User: The target is NADH dehydrogenase [ubiquinone] 1 alpha subcomplex assembly factor 3 from Rhodospirillales, possibly one domain of it.
Target sequence: MSLDISPEIPVGRQIIQRYGECRFVISELLYKCPVVVFSNKTNIWDVTLLPNDESILGLIPIILDEGHVDLLLLGCGEVISPLTENIRSEFKKKNIIVENMDTGAACRTFNVLIAEDRRVAAALIPVN
Starting binder, a 90-residue minibinder: SLSKFFKEQDRLFKRAIEIFKNYSEEQKEKAKKKMKKLLKKFRKKLEKLDDDDDEDKEERIKLSLQIAFIKFFESFGKGYSEDFFDFFLR

Predicted structure:
């Protein structure tokens, strides 16, 4: 396998190498569950495949514990639901922009943004 | 909004990969030269933004994504396999 999004990704950064079949391969490690991917590590995200507002807001303390990010990409599976203004407001209080998209889009966007040394995290729900 | 920007950029990214796969080597080289010029222009714009200004934060993200996509296509075909395009673009 030779998935290569960018030859310019800094050493030590997380790269999402594969998604689908209800799994991720991230920096050579296999995950069969939701995850939160940071620049330097990947955590298990203990949520169902259909996270509610409470689970999404629960990402705020997780992100703050790992160091601040400017942008959270929320990969919500195959179907995109709009984020409520309450959710956006709570993230904004911590200076975090949150944007939801399908999981594949979140994976691709994370990889290319991390290559530009952006402070970005991705919270990802696996898809088939 | 920024959400619409990300969705449109991802759509264009996937479409551009399909187009680039079918370029001749001459077409790829022409595109890479144009991309080098755009990359320099966008990086210059990014340098003018204030890292601490909240209003510049969204524009920094947009420019960073555009730069990252250009860099991807500047290196297009180096180290990529057939599986990359079929698997990652699902």
């Amino acid at each position: 396998m030779s998935l290569d999004i960018s030859p310019e990704i800094p050493v030590g950064r997380q790269i999402i190498q594969r998604y689908g079949e209800c799994r991720f391969v991230i920096s050579e490690l296999l995950y069969k569950c939701p995850v939160v991917v940071f620049s330097n590590k990947t955590n298990i995200w203990d949520v169902t495949l259909l996270p509610n507002d409470e689970s999404i807001l629960g990402l705020i303390p997780i992100i703050l514990d790992e160091g601040h990010v400017d942008l959270l990409l929320l990969g919500c599976g195959e179907v995109i639901s709009p984020l409520t203004e309450n959710i956006r407001s709570e993230f904004k209080k911590k200076n975090i922009i949150v944007e939801n998209m399908d999981t594949g889009a979140a994976c691709r966007t994370f990889n290319v943004l991390i290559a530009e040394d952006r402070r970005v995290a991705a919270a990802l729900i696996p898809v088939n | 909004s920024l959400s619409k920007f990300f969705k449109e950029q991802d759509r264009l990214f996937k479409r551009a990969i399909e187009i680039f796969k079918n370029y001749s080597e001459e077409q790829k080289e022409k595109a890479k030269k144009k991309m080098k010029k755009l990359l320099k222009k966008f990086r210059k714009k990014l340098e003018k933004l204030d890292d601490d200004d909240d209003e510049d934060k969204e524009e920094r993200i947009k420019l960073s994504l555009q730069i990252a996509f250009i860099k991807f296509f500047e290196s297009f075909g180096k180290g990529y396999s057939e599986d990359f395009f079929d698997f990652f673009l699902r």
Everything said here about structure or binding, outcomes included, is computed; none of it was measured in an assay. Trial 1 takes the starting binder as the reference and makes one replacement, L2N. What does Leu2 do, and what follows?

Advisor: Leu2 sits in the loop before the binder's first helix, packed against Ile97 and Glu99 on a strand of the target. With L2N, the design is a better predicted binder, so Asn2 enters the reference. In the model, Asn2 hydrogen-bonds to target Glu99 through both its backbone and its side chain. A likely reason is polarity: an amide can pair with a carboxylate, which leucine's side chain cannot.

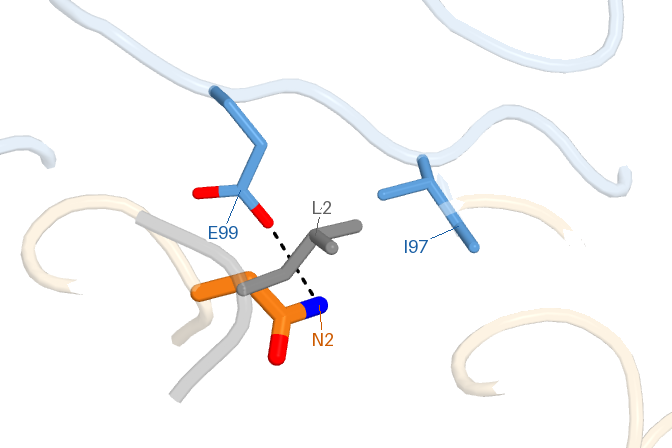
Close-up of L2N, with the old side chain in gray, the new one in orange and target residues Ile97 and Glu99 in blue. Here and below, any dashes link polar atoms that lie close in one sampled model; the text counts only contacts that most of the models share.

User: Trial 2 makes two replacements in the first helix, D10Y and F13G. What were those residues touching?

Advisor: Asp10 forms a salt bridge with target Arg108 and packs on Ala105, while Phe13 packs on target Val112. The pair makes a much poorer predicted binder, and the reference stands. Neither Tyr10 nor Gly13 keeps a steady contact, and the binder shifts on the target, with Asn2 losing its hydrogen bonds to Glu99. Losing a charge pair and an aromatic side chain together probably hurts, but the trial cannot say which replacement matters more.

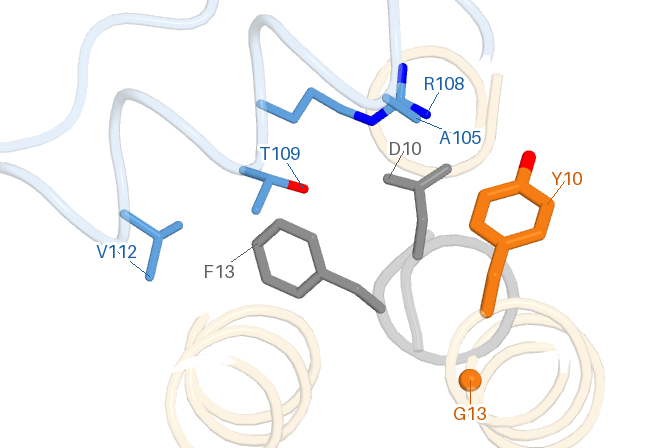
Close-up of D10Y and F13G, with target residues Ala105, Arg108, Thr109 and Val112.

User: Trial 3 goes to the same helix with F6L. Leucine is still nonpolar, so what changes?

Advisor: Phe6 lies across the target's strands, touching Leu71, Glu99 and Met101, and reaches Thr109 on a helix. The modelled interaction gets much weaker with leucine there, so Phe6 stays. The prediction does not settle on a reliable placement for this variant, so no new contacts can be read from it. The smaller, non-aromatic side chain may fill this broad site less well.

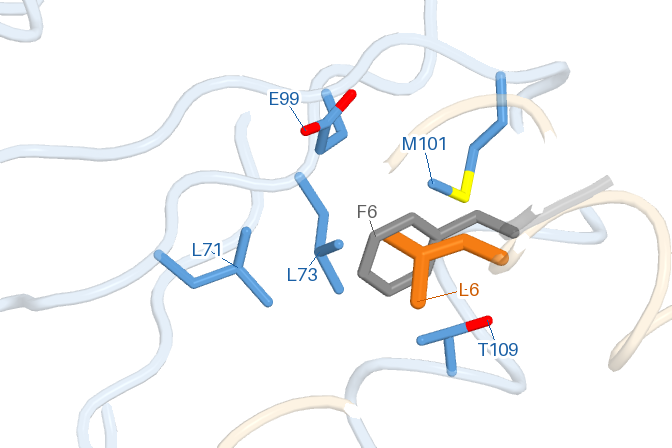
Close-up of F6L, with target residues Leu71, Leu73, Glu99, Met101 and Thr109.

User: Trial 4 is I61R, in the binder's third helix. What does Ile61 face?

Advisor: It faces a nonpolar patch, packing on target Leu71 and Ile97. I61R is a much poorer predicted binder and is not carried forward. The model places the binder differently, and Arg61 now lies against target Glu8, far from the old contacts in sequence. The inference is that a charged side chain is poorly suited to the patch that isoleucine covered.

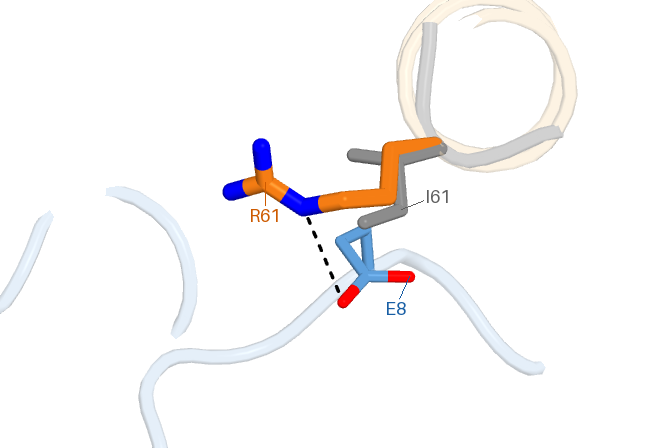
Close-up of I61R, the old binder laid onto the new pose, with target residue Glu8.

User: Trial 5 pairs S75K, in the third helix, with S81N, in a loop near the binder's far end. What did the two serines contribute?

Advisor: Little, in the model: Ser75 only grazes target Pro7, and Ser81 has no lasting contact. Together the replacements give a better predicted binder, and both join the reference. Lys75 packs on target Glu8 and forms a salt bridge with it, whereas Asn81 gains no steady contact. Opposite charges offer a plausible reason at position 75, but the replacements were not separated, so the gain belongs to the pair.

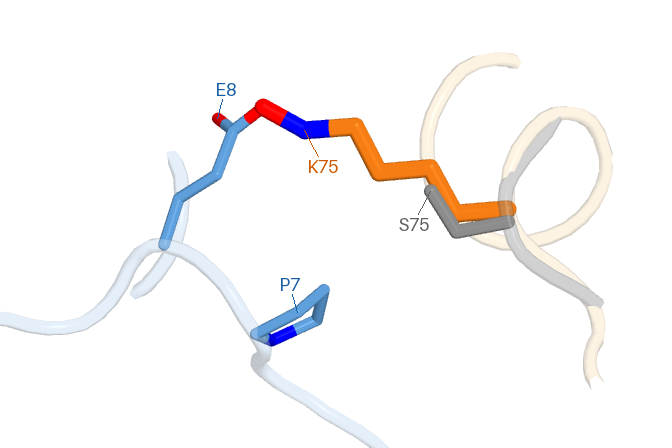
Close-up of S75K, with target residues Pro7 and Glu8.

User: Trial 6 starts from that reference and combines F6L with F84Y. Where is Phe84?

Advisor: Phe84 is in the fourth helix, against Leu3 in the target's N-terminal loop; Phe6 still covers the strand residues and Thr109. The combination is a much poorer predicted binder, leaving the reference unchanged. Leu6 keeps Glu99 and Met101 but loses Leu71, Leu73 and Thr109, while Tyr84 packs on target Ile5 instead of Leu3. The reduced reach of Leu6 fits the earlier result for F6L alone, though this trial does not divide the loss between its two replacements.

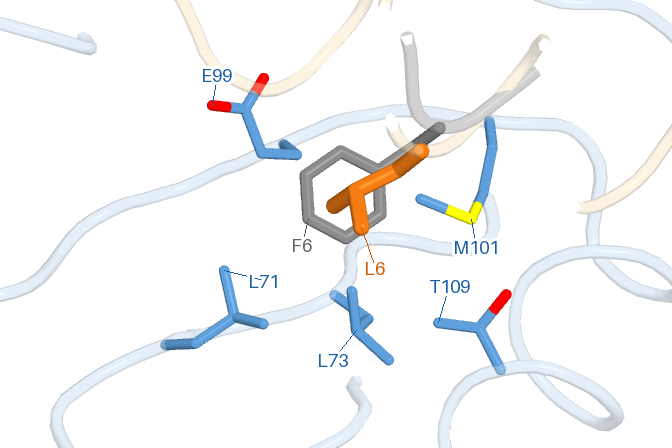
Close-up of F6L from the trial that also carries F84Y, with target residues Leu71, Leu73, Glu99, Met101 and Thr109.

User: Trial 7 is F76Y, which adds a hydroxyl to a loop residue. Does Phe76 touch the target?

Advisor: Not steadily. The tyrosine version is a poorer predicted binder, so Phe76 remains. Yet Tyr76 appears to gain something: it packs on target Ile5 and Glu8, and its side chain hydrogen-bonds to the backbone of Glu8. The contacts do not explain this result; it is a reminder that an added hydrogen bond need not mean stronger predicted binding.

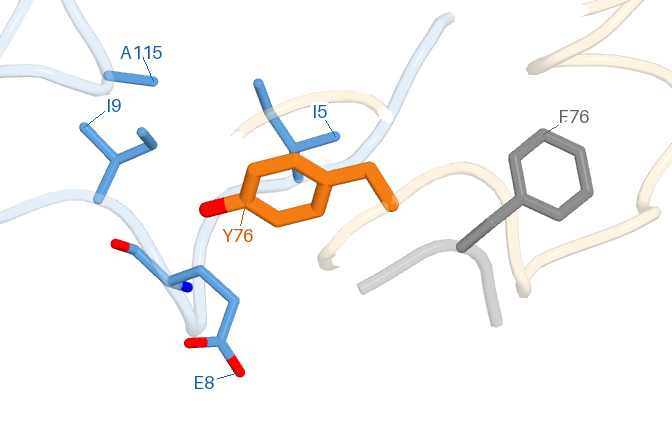
Close-up of F76Y, with target residues Ile5, Glu8, Ile9 and Ala115.

User: Trial 8 makes F84Y on its own. What happens at Leu3?

Advisor: In the reference, Phe84 packs on that target leucine. Replacing it with tyrosine gives a poorer predicted binder, and the reference is kept. Tyr84 only brushes target Asp4 and Ile15, and the packing on Leu3 is gone. The added polar hydroxyl may sit less comfortably in this largely nonpolar spot.

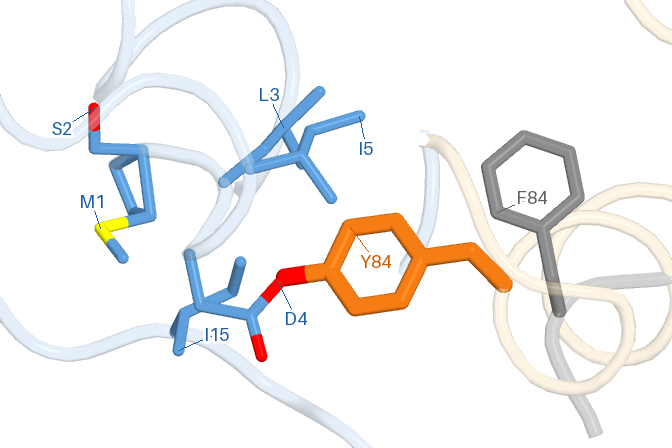
Close-up of F84Y, with target residues Met1, Ser2, Leu3, Asp4, Ile5 and Ile15.

User: Trial 9 changes the binder's last residue, R90F. What is the arginine holding?

Advisor: Its side chain hydrogen-bonds to the backbone of target Tyr19 and Asn128, and it also packs on Tyr19. With R90F the modelled interaction becomes much weaker, and Arg90 is retained. Phe90 still packs on Tyr19, and its own backbone hydrogen-bonds to that residue. What phenylalanine cannot supply is the side-chain hydrogen bonding, which probably accounts for at least part of the loss.

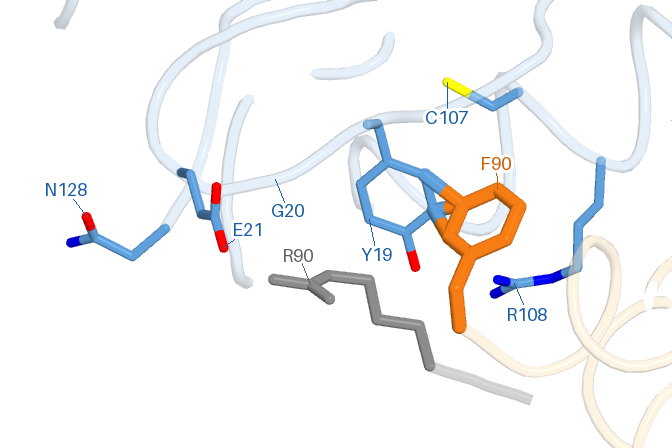
Close-up of R90F, with target residues Tyr19, Gly20, Glu21, Cys107, Arg108 and Asn128.

User: Trial 10 is K14G in the first helix. Isn't Lys14 close to a positive charge?

Advisor: Yes, it lies near target Arg108, but it also packs against that residue. K14G proves a much poorer predicted binder, and the reference does not change. Gly14 makes no steady contact, the binder shifts, and Arg90 loses its side-chain hydrogen bond to the backbone of Tyr19. Removing the like charge does not compensate; glycine's lack of a side chain, and its tendency to loosen helices, are likely causes.

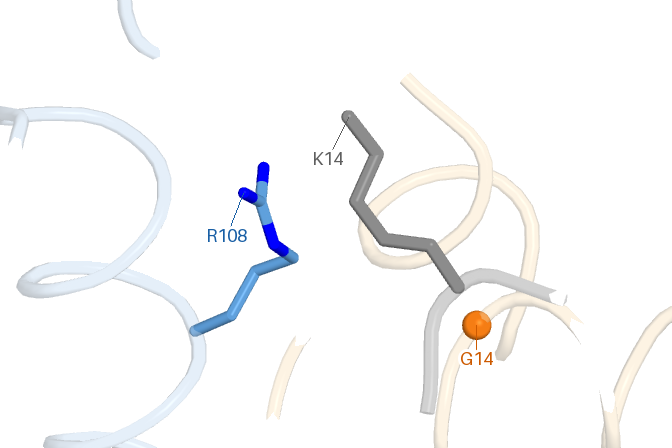
Close-up of K14G, with target residue Arg108.

User: Trial 11 joins S3A, at the start of the first helix, to F76Y. What does Ser3 do?

Advisor: Its side chain hydrogen-bonds to target Arg88, Glu99 and Asn100, and its backbone also bonds to Glu99; Phe76 has no steady contact. The double replacement is a poorer predicted binder and is set aside. Ala3 keeps only the backbone hydrogen bond, while Tyr76 packs on target Ile5. Alanine cannot replace the serine hydroxyl's bonds, but F76Y alone was already unfavorable, so the share due to S3A is unknown.

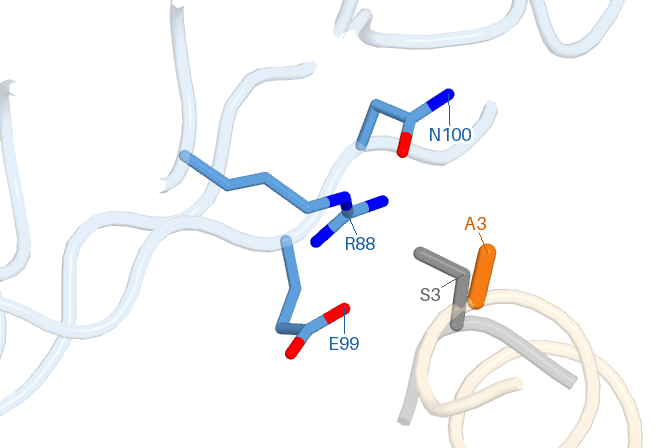
Close-up of S3A, with target residues Arg88, Glu99 and Asn100.

User: Trial 12 returns to position 84 with F84L. This time the side chain stays nonpolar but is no longer aromatic.

Advisor: Phe84's contact is again target Leu3. F84L yields a much poorer predicted binder, so phenylalanine stays. Leu84 reaches nothing steadily, although binder Phe88 picks up packing on target Val112. Being nonpolar is evidently not enough here; the size and flat ring of phenylalanine may be what leucine lacks.

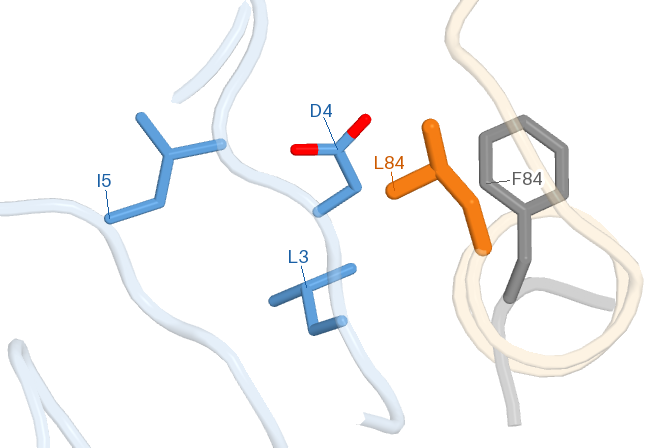
Close-up of F84L, with target residues Leu3, Asp4 and Ile5.

User: Trial 13 combines D10I in the first helix with E58R in the third. What do the two acids touch?

Advisor: Asp10 pairs with target Arg108 and packs on Ala105, though it also sits near the like-charged Asp102. Glu58 packs on target Ile97. The modelled interaction gets much weaker with both replaced, and neither is carried forward. Ile10 packs on Arg108 but cannot form a salt bridge, Arg58 barely meets Ile97, and Ser3 loses its hydrogen bonds to Arg88 and Glu99. The lost charge pair is a reasonable suspect, not an isolated cause.

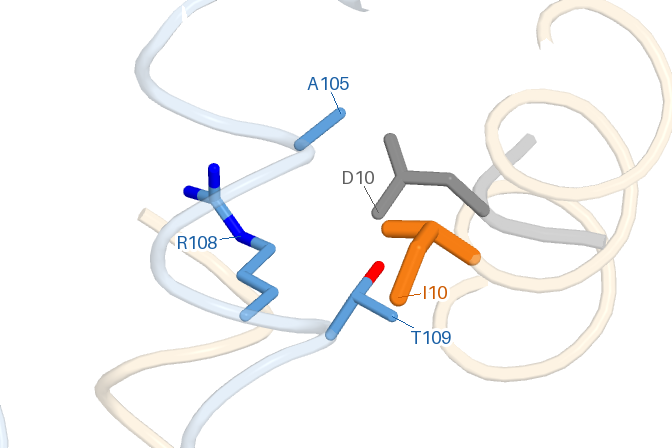
Close-up of D10I, with target residues Ala105, Arg108 and Thr109.

User: Trial 14 puts a negative charge at position 84: F84E.

Advisor: That replaces the ring packed on target Leu3 with an acid. The result is a much poorer predicted binder, and the reference holds. Glu84 has no steady contact, and nearby packing thins too: Phe87 loses target Ile16 and Cys107, and Phe13 loses Val112. A charged group is probably a poor partner for the nonpolar leucine.

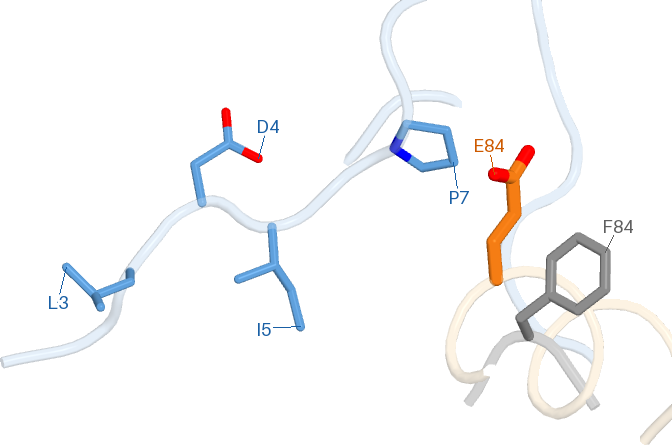
Close-up of F84E, with target residues Leu3, Asp4, Ile5 and Pro7.

User: Trial 15 is K71Y in the third helix. What is Lys71's partner?

Advisor: It is target Glu116, which Lys71 both packs on and meets in a salt bridge. K71Y is a much poorer predicted binder, so the lysine is kept. Tyr71 packs on target Pro7 and Val112, but the binder shifts and Ser3 loses hydrogen bonds to Glu99 and Asn100. Tyrosine carries no positive charge to pair with Glu116, a likely contributor. In the shifted pose, binder Arg43 takes up that acid instead.

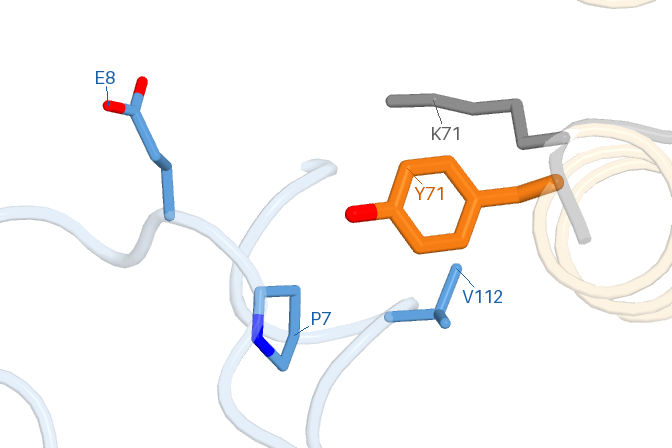
Close-up of K71Y, the old binder laid onto the new pose, with target residues Pro7, Glu8 and Val112.

User: Trial 16 is F69G, also in the third helix. What is lost with the ring?

Advisor: The ring packs on target Val112. Without it, the design is a much poorer predicted binder, and the reference is unchanged. Gly69 touches nothing steadily, and the binder moves to a shifted pose in which Arg43 again pairs with target Glu116. Loss of nonpolar bulk is the simplest explanation, perhaps along with glycine's loosening effect on a helix.

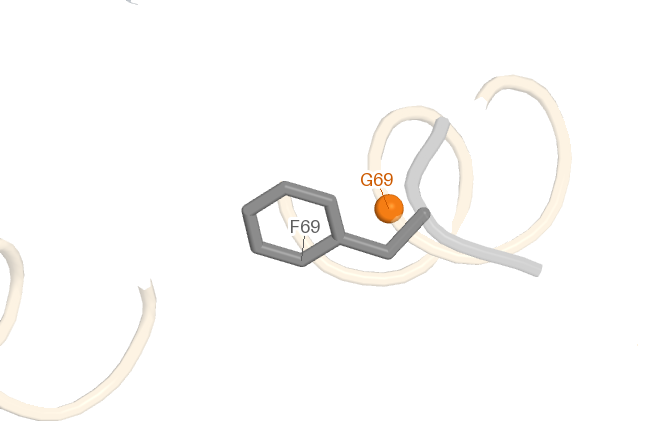
Close-up of F69G, the old binder laid onto the new pose, with no target residue near enough to be drawn.

User: Trial 17 is F88Y in the fourth helix. What does Phe88 contact?

Advisor: It packs on target Ile5 and Arg108. F88Y is a better predicted binder and becomes part of the reference. Tyr88 keeps the packing on Arg108 and adds a hydrogen bond to target Asn111, while contact with Ile5 disappears. Some hydrogen bonds from Asn2 and Ser3 drop out as well, so the gain is not free of losses. The hydroxyl's ability to bond with Asn111 is the likely benefit.

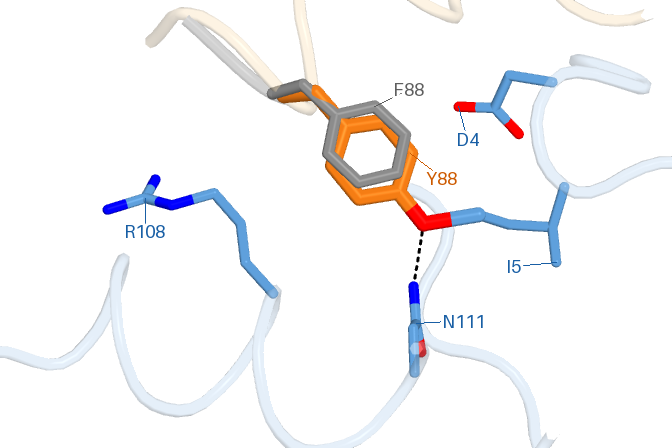
Close-up of F88Y, with target residues Asp4, Ile5, Arg108 and Asn111.

User: Which design is best overall, and what does this target want from a binder?

Advisor: The best is the reference after F88Y, carrying L2N, S75K, S81N and F88Y. It is a far better predicted binder than the start.
Final binder: SNSKFFKEQDRLFKRAIEIFKNYSEEQKEKAKKKMKKLLKKFRKKLEKLDDDDDEDKEERIKLSLQIAFIKFFEKFGKGYNEDFFDFYLR

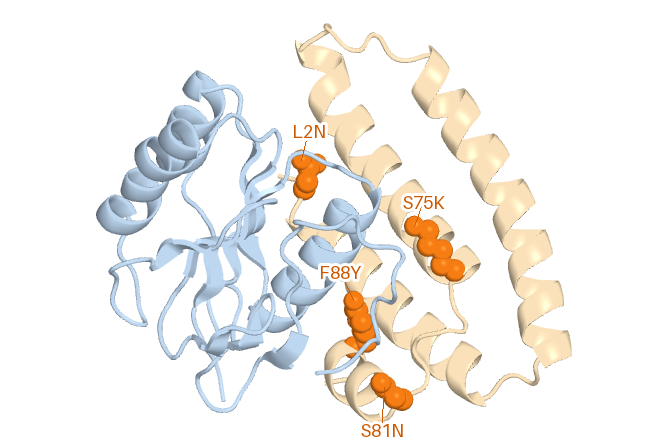
The whole final complex, with the target in pale blue, the binder in pale orange and the side chains that differ from the start as orange spheres.

The predictions favor nonpolar side chains over the target's nonpolar patches. Phe6 suits the strand surface around Leu71 and Met101, where leucine does much worse both alone and in company. Ile61 covers Leu71 and Ile97, where arginine fails. Phe69 needs bulk near Val112, though only glycine was tried there. At position 84, phenylalanine outranks tyrosine, leucine and glutamate, even though the final model shows it no steady contact, so its role is not fully explained.

Charge should match the partner. Lys71 suits Glu116, and Lys75 lies near Glu8 and Glu116, though its benefit was never separated from that of Asn81. Asp10 pairs with Arg108, but was only replaced alongside other residues. Arg90 is favored for its side-chain hydrogen bonds to the backbone of Tyr19 and Asn128. Lys14 is favored over glycine despite lying near Arg108.

Polar groups help where they find a partner: Asn2 at Glu99 and Tyr88 at Asn111. A hydroxyl is not a general improvement, since tyrosine lowers the prediction at positions 76 and 84. The predictions therefore advise against glycine in the contacting helices, charge on nonpolar patches, and trading away Lys71 or Arg90 for an aromatic ring.